The target is a thioredoxin-dependent peroxiredoxin from Paracoccaceae.

Target sequence: MTNLDISAGKPAPDFTLPRDGGGTLTLSSLRPAPVVLFAYGKDGTPTCTNEVMEFQELYPRFKAKGAEVLGLSKDKAAAHDRFIAKMGITMPLLSDHGGTMMENWGLFGEKLFFGKMVQGVLRQTVLIGGDGVIRQVWQVDKVKGHAAEVLAAVEAMA

Starting minibinder sequence: SKGVTIAELYALRGEHQRMYAETDALKKKDPGSEKLQVELDKIQYFLGDLEVILDYAIEQAAQ

Predicted complex (target, then binder):
């Protein structure tokens, strides 16, 4: 219901969400690893597929820096399983289907679309330090090159 | 006044799918065109957002 303060310098609110492969993932369980959380629209659309696959291509480099990368959408976890199998994805994909985590984080909600107010995804990426403090938030207006920009920010944290 | 209808969302999808197909055909005739690629990327981004908006609208109407 209430949007949280998702900005650099603030603690990242914790969450536990269903994930690909069954079970759940809790953000705080990943400490002290830095975490990249990127919100996308829907498994299988061309734009979201491009974004996910750009992160997946760079995923070994994120892991080499000790960081975890989490994709997040309103898809069911079972849809994530199918998407992962189809595309060969190895990074975790989290489900907020039927939940309010994305709304509370300002990642889903009211937006202007073609001159009208709708409910939809608010494409953002959040870099969370190993101490649980948000380091950077991106508004994602363009998918191409975004994952590389995020990787550069992770590399700069050293 | 209350936002967009599901019928309007379907119409927008059809319109932009056609725009994509037309632009893609032009891009195939001029494969190095950065301008046409930017246009394709913008249409794809719009369609991706639209799919999420449409899913939510349909889900709400089913409740």
């Amino acid at each position: 219901m209430t949007n949280l303060d998702i900005s650099a310098g603030k603690p990242a609110p914790d969450f536990t969400l269903p994930r690909d492969g069954g079970g759940t993932l809790t953000l705080s369980s990943l400490r002290p690893a830095p975490v990249v959380l990127f919100a996308y629209g829907k498994d299988g659309t061309p734009t979201c597929t491009n974004e996910v696959m750009e992160f997946q291509e760079l995923y070994p480099r994120f892991k080499a820096k000790g960081a975890e990368v989490l994709g997040l959408s309103k898809d069911k976890a079972a849809a994530h399983d199918r998407f992962i199998a189809k595309m060969g994805i190895t990074m975790p994909l989290l489900s907020d289907h039927g939940g309010t985590m994305m709304e509370n984080w300002g990642l889903f909600g009211e937006k202007l679309f073609f001159g009208k107010m709708v409910q939809g995804v608010l494409r953002q990426t959040v870099l969370i330090g190993g101490d649980g403090v948000i380091r950077q938030v991106w508004q994602v207006d363009k998918v191409k090159g975004h994952a590389a920009e995020v990787l550069a920010a992770v590399e700069a944290m050293a | 006044s209350k936002g967009v209808t599901i019928a309007e969302l379907y119409a927008l999808r059809g319109e932009h799918q056609r725009m994509y197909a037309e632009t893609d055909a032009l891009k195939k005739k001029d494969p190095g065109s950065e301008k046409l690629q930017v246009e394709l990327d913008k249409i794809q981004y719009f369609l991706g957002d639209l799919e999420v908006i449409l899913d939510y609208a349909i889900e709400q109407a089913a409740q």

All structures and effects on binding are computed, not measured, and may be mistaken.

The first step, D49P in the binder, scores far below the starting design. D49, in helix 2, forms salt bridges with target K111 and R123, whereas the proline variant cannot be placed reliably on the target. Proline removes the charge and tends to disrupt a helix, and either effect could be responsible.

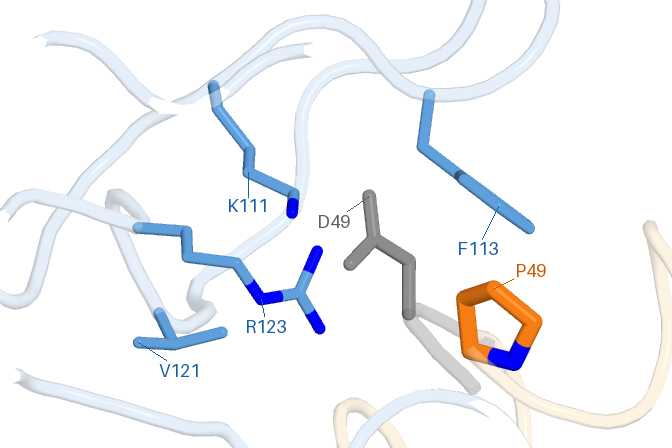
D49P beside target K111, F113, V121 and R123, with the old side chain gray, the new one orange and target residues blue. Only one of the repeated predictions is pictured each time, with dashes for its possible hydrogen bonds; the text goes by what most predictions agree on, which may be fewer bonds.

Q44K/D49N/E51K brings a large predicted loss. In the starting design, still the incumbent, Q44 lies against target P46 and makes a backbone hydrogen bond to T47, while binder E51 rests on target T45. The variant has no dependable binding geometry. Its shift toward positive charge probably suits the nearby basic target residues poorly, though no single substitution can be blamed.

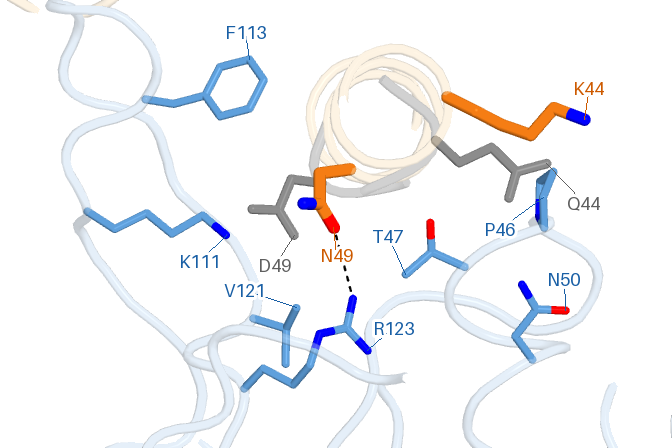
D49N and Q44K near target P46, T47, K111 and R123.

With E8R/F46H/D49N, the modelled interaction gets much weaker. Binder E8, in helix 1, pairs with target K116, and binder F46 lies against target F113 and F114. The substitutions alter both contact residues and neutralize position 49, leaving no credible complex in which to separate their effects.

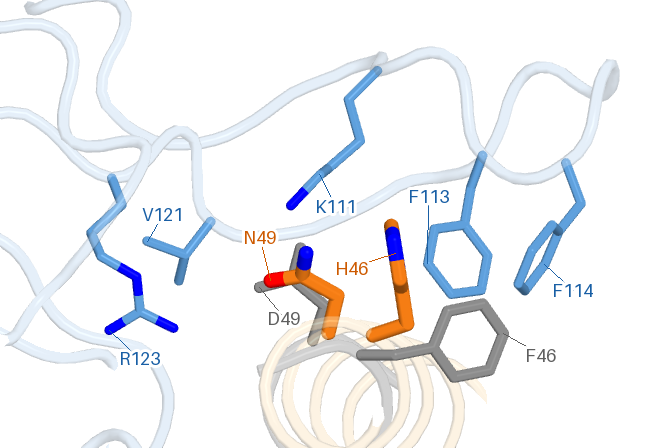
D49N and F46H near target K111, F113, F114 and R123.

V4Q/L50K/I53V is predicted to weaken binding greatly. V4, in the binder's N-terminal loop, touches target K116 and V118. On helix 2, L50 and I53 meet target F113, and I53 also reaches target V118. The variant's placement is uncertain, plausibly because polar or shorter side chains cover this largely nonpolar patch poorly.

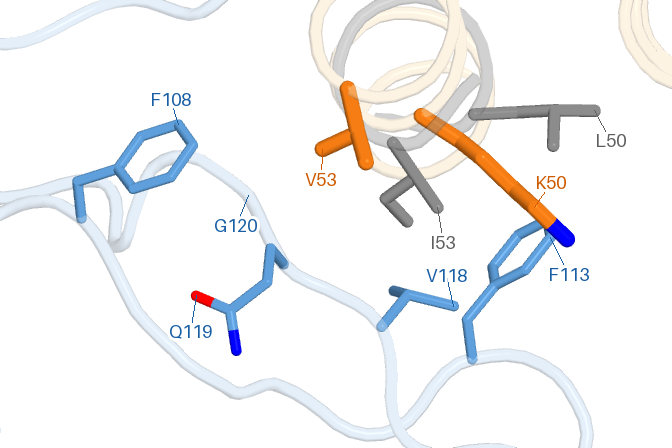
I53V and L50K with target F108, F113 and V118.

For Y56W, the predicted effect is negative. Tryptophan sits against target F108 and Q119 as tyrosine does, but binder V52, a helical turn away, loses its contact with F108. The larger ring may fit only at its neighbor's expense.

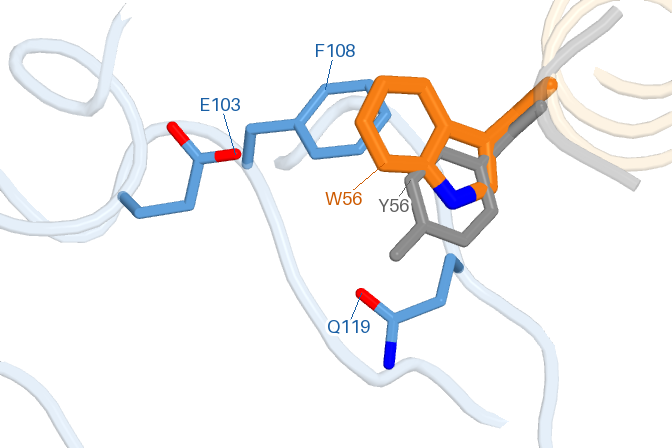
Y56W beside target E103, F108 and Q119.

E51Y scores far below the incumbent. The glutamate rests on target T45, while the tyrosine variant yields no trustworthy model of the complex. Losing a negative charge near target K42 may matter, as may the bulk of the ring.

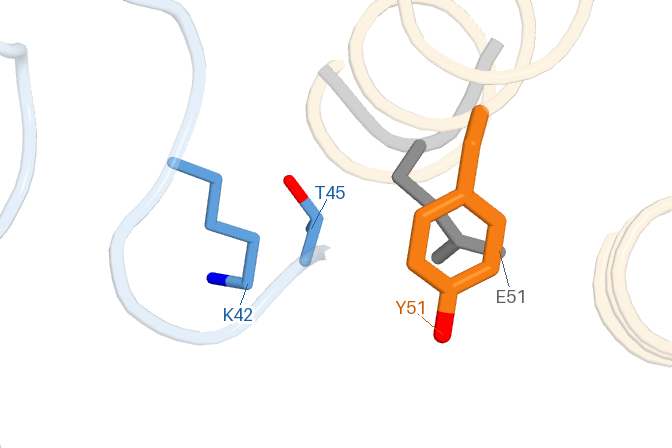
E51Y beside target K42 and T45.

The next step, F46I, gives a large predicted gain and becomes the incumbent. Phenylalanine at this helix 2 position touches target F113 and F114, whereas isoleucine touches only F114. Meanwhile, binder Y45 acquires a backbone hydrogen bond to target R123. The smaller side chain may let the helix settle more favorably, even with less direct contact of its own.

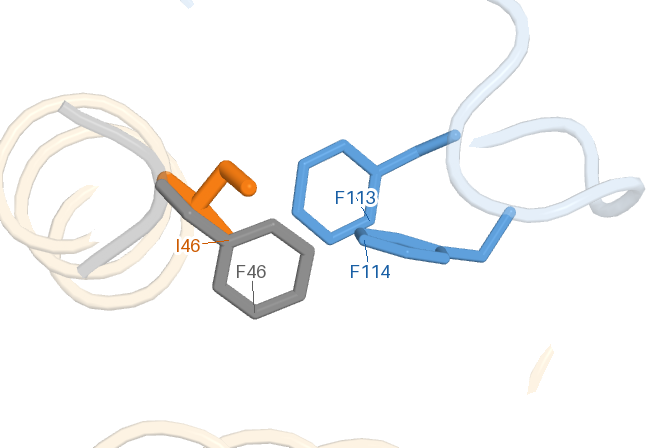
F46I beside target F113 and F114.

On this background, E51H is predicted to weaken binding sharply. It replaces the glutamate that lies on target T45, and no reliable bound arrangement emerges. Histidine and tyrosine both exchange a flexible acid for a largely uncharged ring, which suggests that glutamate's charge, shape or both are useful here.

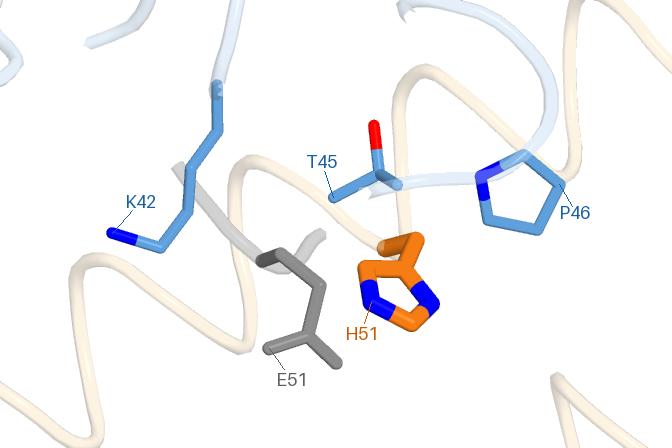
E51H near target K42, T45 and P46.

Y45N produces a predicted loss. The tyrosine, on helix 2, lies against target R123 and D141, hydrogen bonds to the V140 backbone, and makes backbone hydrogen bonds to T47 and R123. Asparagine only grazes T47. Binder Q44 also loses its bond to T47, and binder D49 its salt bridge with R123, so the ring seems to steady the surrounding polar network.

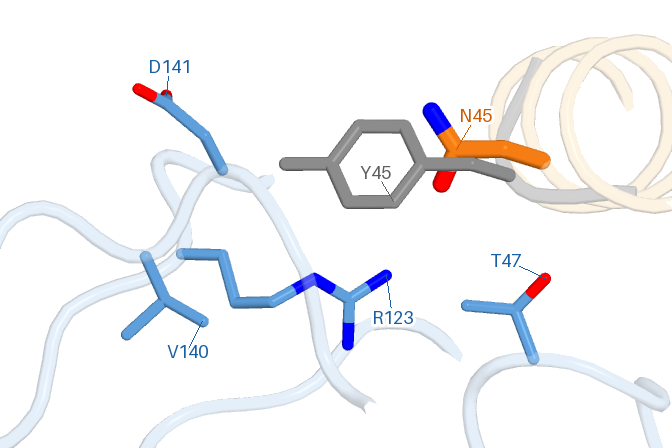
Y45N with target T47, R123, V140 and D141.

The modelled interaction becomes far weaker with H16V. From helix 1, the histidine reaches target F114, but the valine variant cannot be positioned with confidence. A short, branched side chain may fail to span that distance, and valine is also a poor helix former.

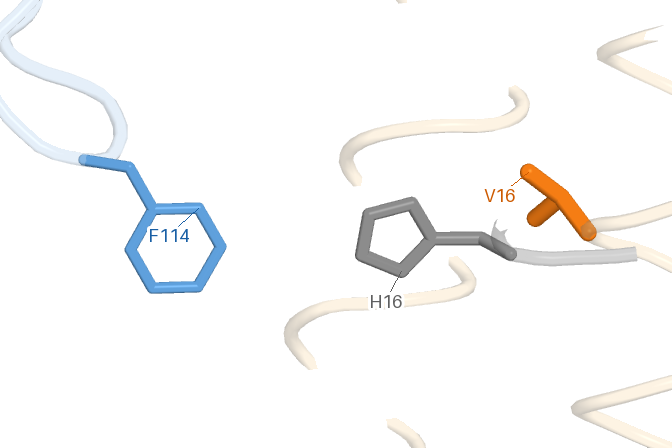
H16V beside target F114.

Q37D/Y45E/D55Q scores below the incumbent. Binder position 37 gives up a marginal contact with target K144, E45 merely brushes target T47, and Q55 keeps a hydrogen bond to target K42 in place of a salt bridge. Binder Q44 loses its bond to T47, and D49 its pairing with target K111 and R123. The resemblance to Y45N suggests that the missing tyrosine contributes, though the other substitutions may too.

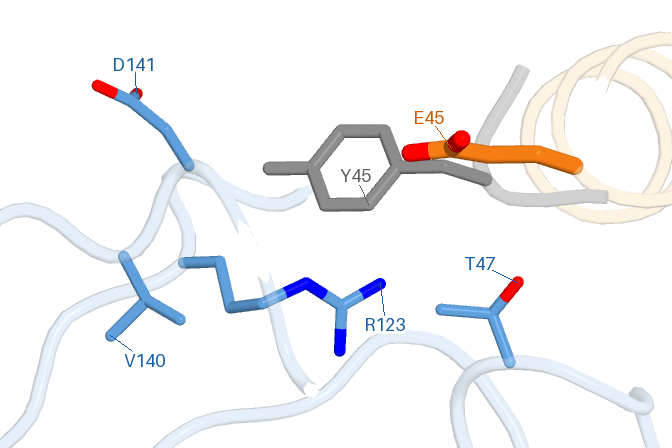
Y45E with target T47, R123, V140 and D141.

The predicted effect of Q44R is strongly negative. Arginine preserves the contact with target P46 and the backbone hydrogen bond to T47, and even adds packing against T47. Binder Y45 loses its backbone bond to target R123, but these modest changes do not explain so large a loss.

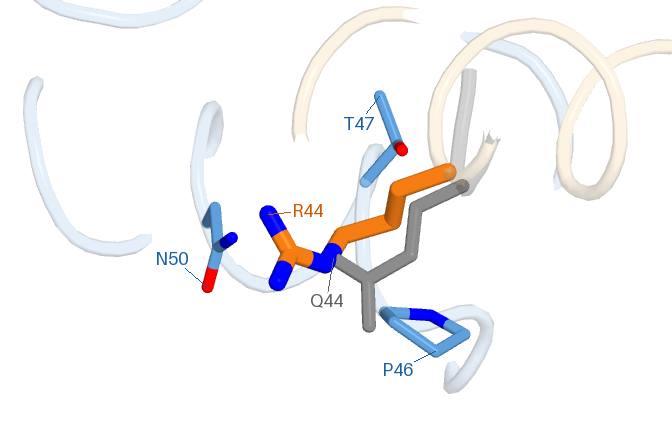
Q44R near target P46, T47 and N50.

E8Q scores about level with the incumbent and is not retained. The salt bridge to target K116 gives way to a glancing contact. This ion pair appears to contribute little, as is common when water competes for the charges.

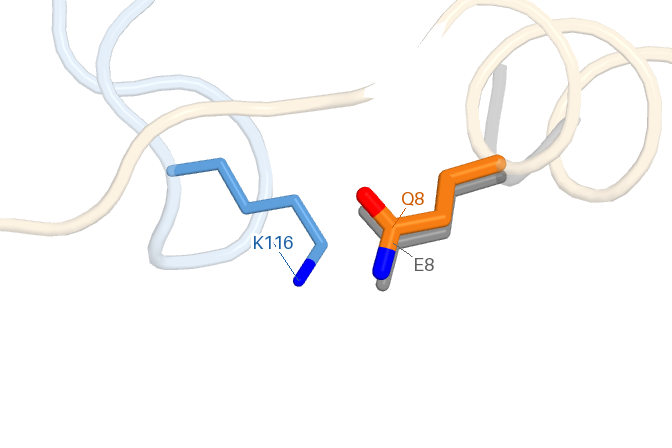
E8Q beside target K116.

A large predicted loss follows V52I/D55Y/Y56T. Binder V52 fits against target G41, F108, G120 and V121, of which isoleucine keeps G41 and V121. Binder Y55 touches target K42 without the former salt bridge, and T56 retains target Q119 but not F108. Binder Y45 also loses its backbone bonds to target T47 and R123. Uncovering F108 and removing the charge are both plausible causes, and this step cannot distinguish them.

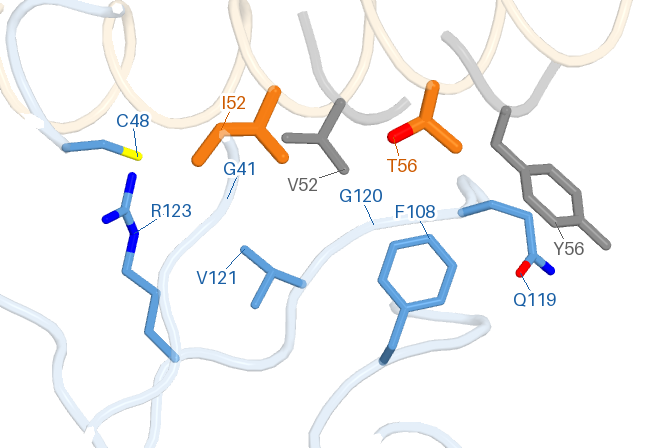
V52I and Y56T near target G41, F108, Q119, G120 and V121.

G48D is predicted to strengthen binding and is carried forward. Glycine at this helix 2 position scarcely meets target T45 and R123. Aspartate nestles against target T45, P46 and T47, hydrogen bonding to T45 and to the backbone of T47 and C48. The start of a helix typically presents free amide groups that suit a carboxylate. That fit probably outweighs the loss of binder Y45's backbone bond to target R123 and of binder D55's packing against target K42.

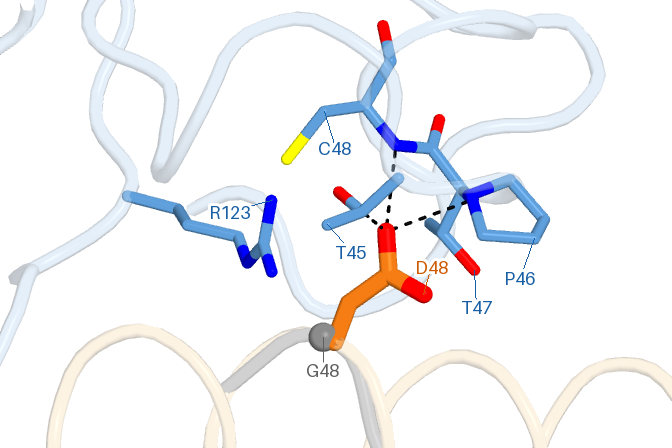
G48D with target T45, P46, T47, C48 and R123.

With G3Y/V4M/V38D, the modelled interaction gets stronger, and all three substitutions join the incumbent. In the binder's N-terminal loop, G3 has no stable partner, whereas Y3 lies on target E110 and M117 and hydrogen bonds to E110. M4 keeps valine's contacts with target K116 and V118 and extends to F113 and F114. The backbones of binder K2 and M4 now hydrogen bond to that of M117, in a target strand, and binder E8 adds packing against K116. Binder position 38 makes no lasting contact before or after. The loop is thus the likelier source of the gain, although no substitution is tested alone.

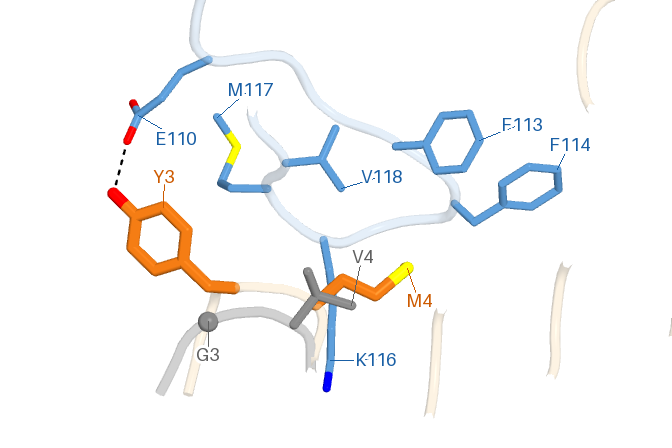
V4M and G3Y near target E110, F113, F114, K116, M117 and V118.

S1Y/K2I/I53Y leaves predicted binding essentially unchanged, so the incumbent stands. Binder Y1 trades serine's faint contact with target K116 for packing against L112 and M117, and binder I2 keeps the backbone bond to M117 but loses lysine's packing. Binder Y53 retains target F113 and V118, adds Q119 and G120, and both touches and hydrogen bonds to K111. Elsewhere, binder Y3 gains a hydrogen bond to target Q119 and I46 meets target F113, but binder M4 and I46 both leave target F114. The gains and losses may simply cancel.

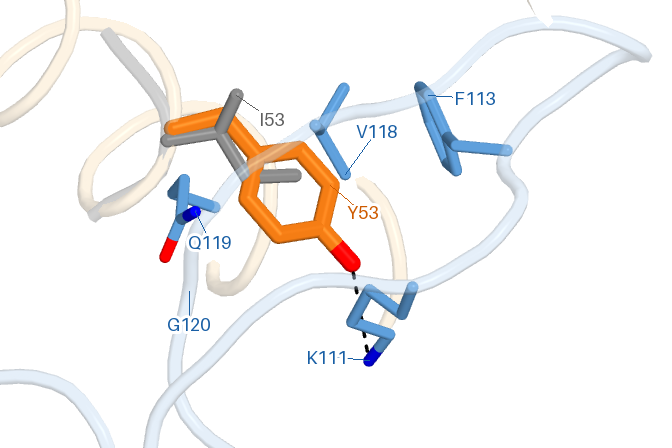
I53Y with target K111, F113, V118, Q119 and G120.

The best design of the series carries G3Y/V4M/V38D/F46I/G48D. It scores far above the start, and its interface is modelled with confidence.

Final sequence: SKYMTIAELYALRGEHQRMYAETDALKKKDPGSEKLQDELDKIQYILDDLEVILDYAIEQAAQ

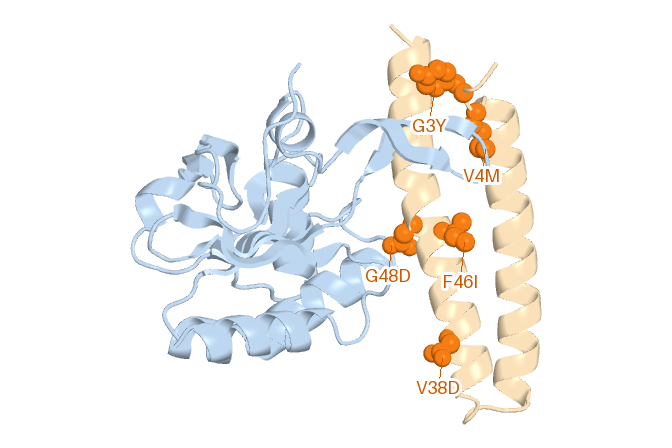
The final complex, with the target pale blue, the binder pale orange and side chains that differ from the start as orange spheres.

The predictions favor a binder whose helix 2 supplies well-placed acids: D48 for the target backbone at T47 and C48, D49 for target K111 and R123, and E51 and D55 for target K42. They also favor tyrosine at binder position 45, against target R123 and D141, and glutamine over arginine at 44.

Around these polar contacts, the preferred binder matches side-chain size to the target's nonpolar surface. Its M4, L12, H16, I46, L50 and I53 cover the patch formed by target F113, F114 and V118, while its V52 and Y56 meet target F108. An N-terminal loop bearing Y3 and M4 pairs with the target strand at M117, and the charge at binder position 8 appears dispensable. The models disfavor proline at 49, combinations that strip acids from helix 2, tyrosine or histidine at 51, asparagine at 45, valine at 16, and the extra bulk of phenylalanine at 46 or tryptophan at 56.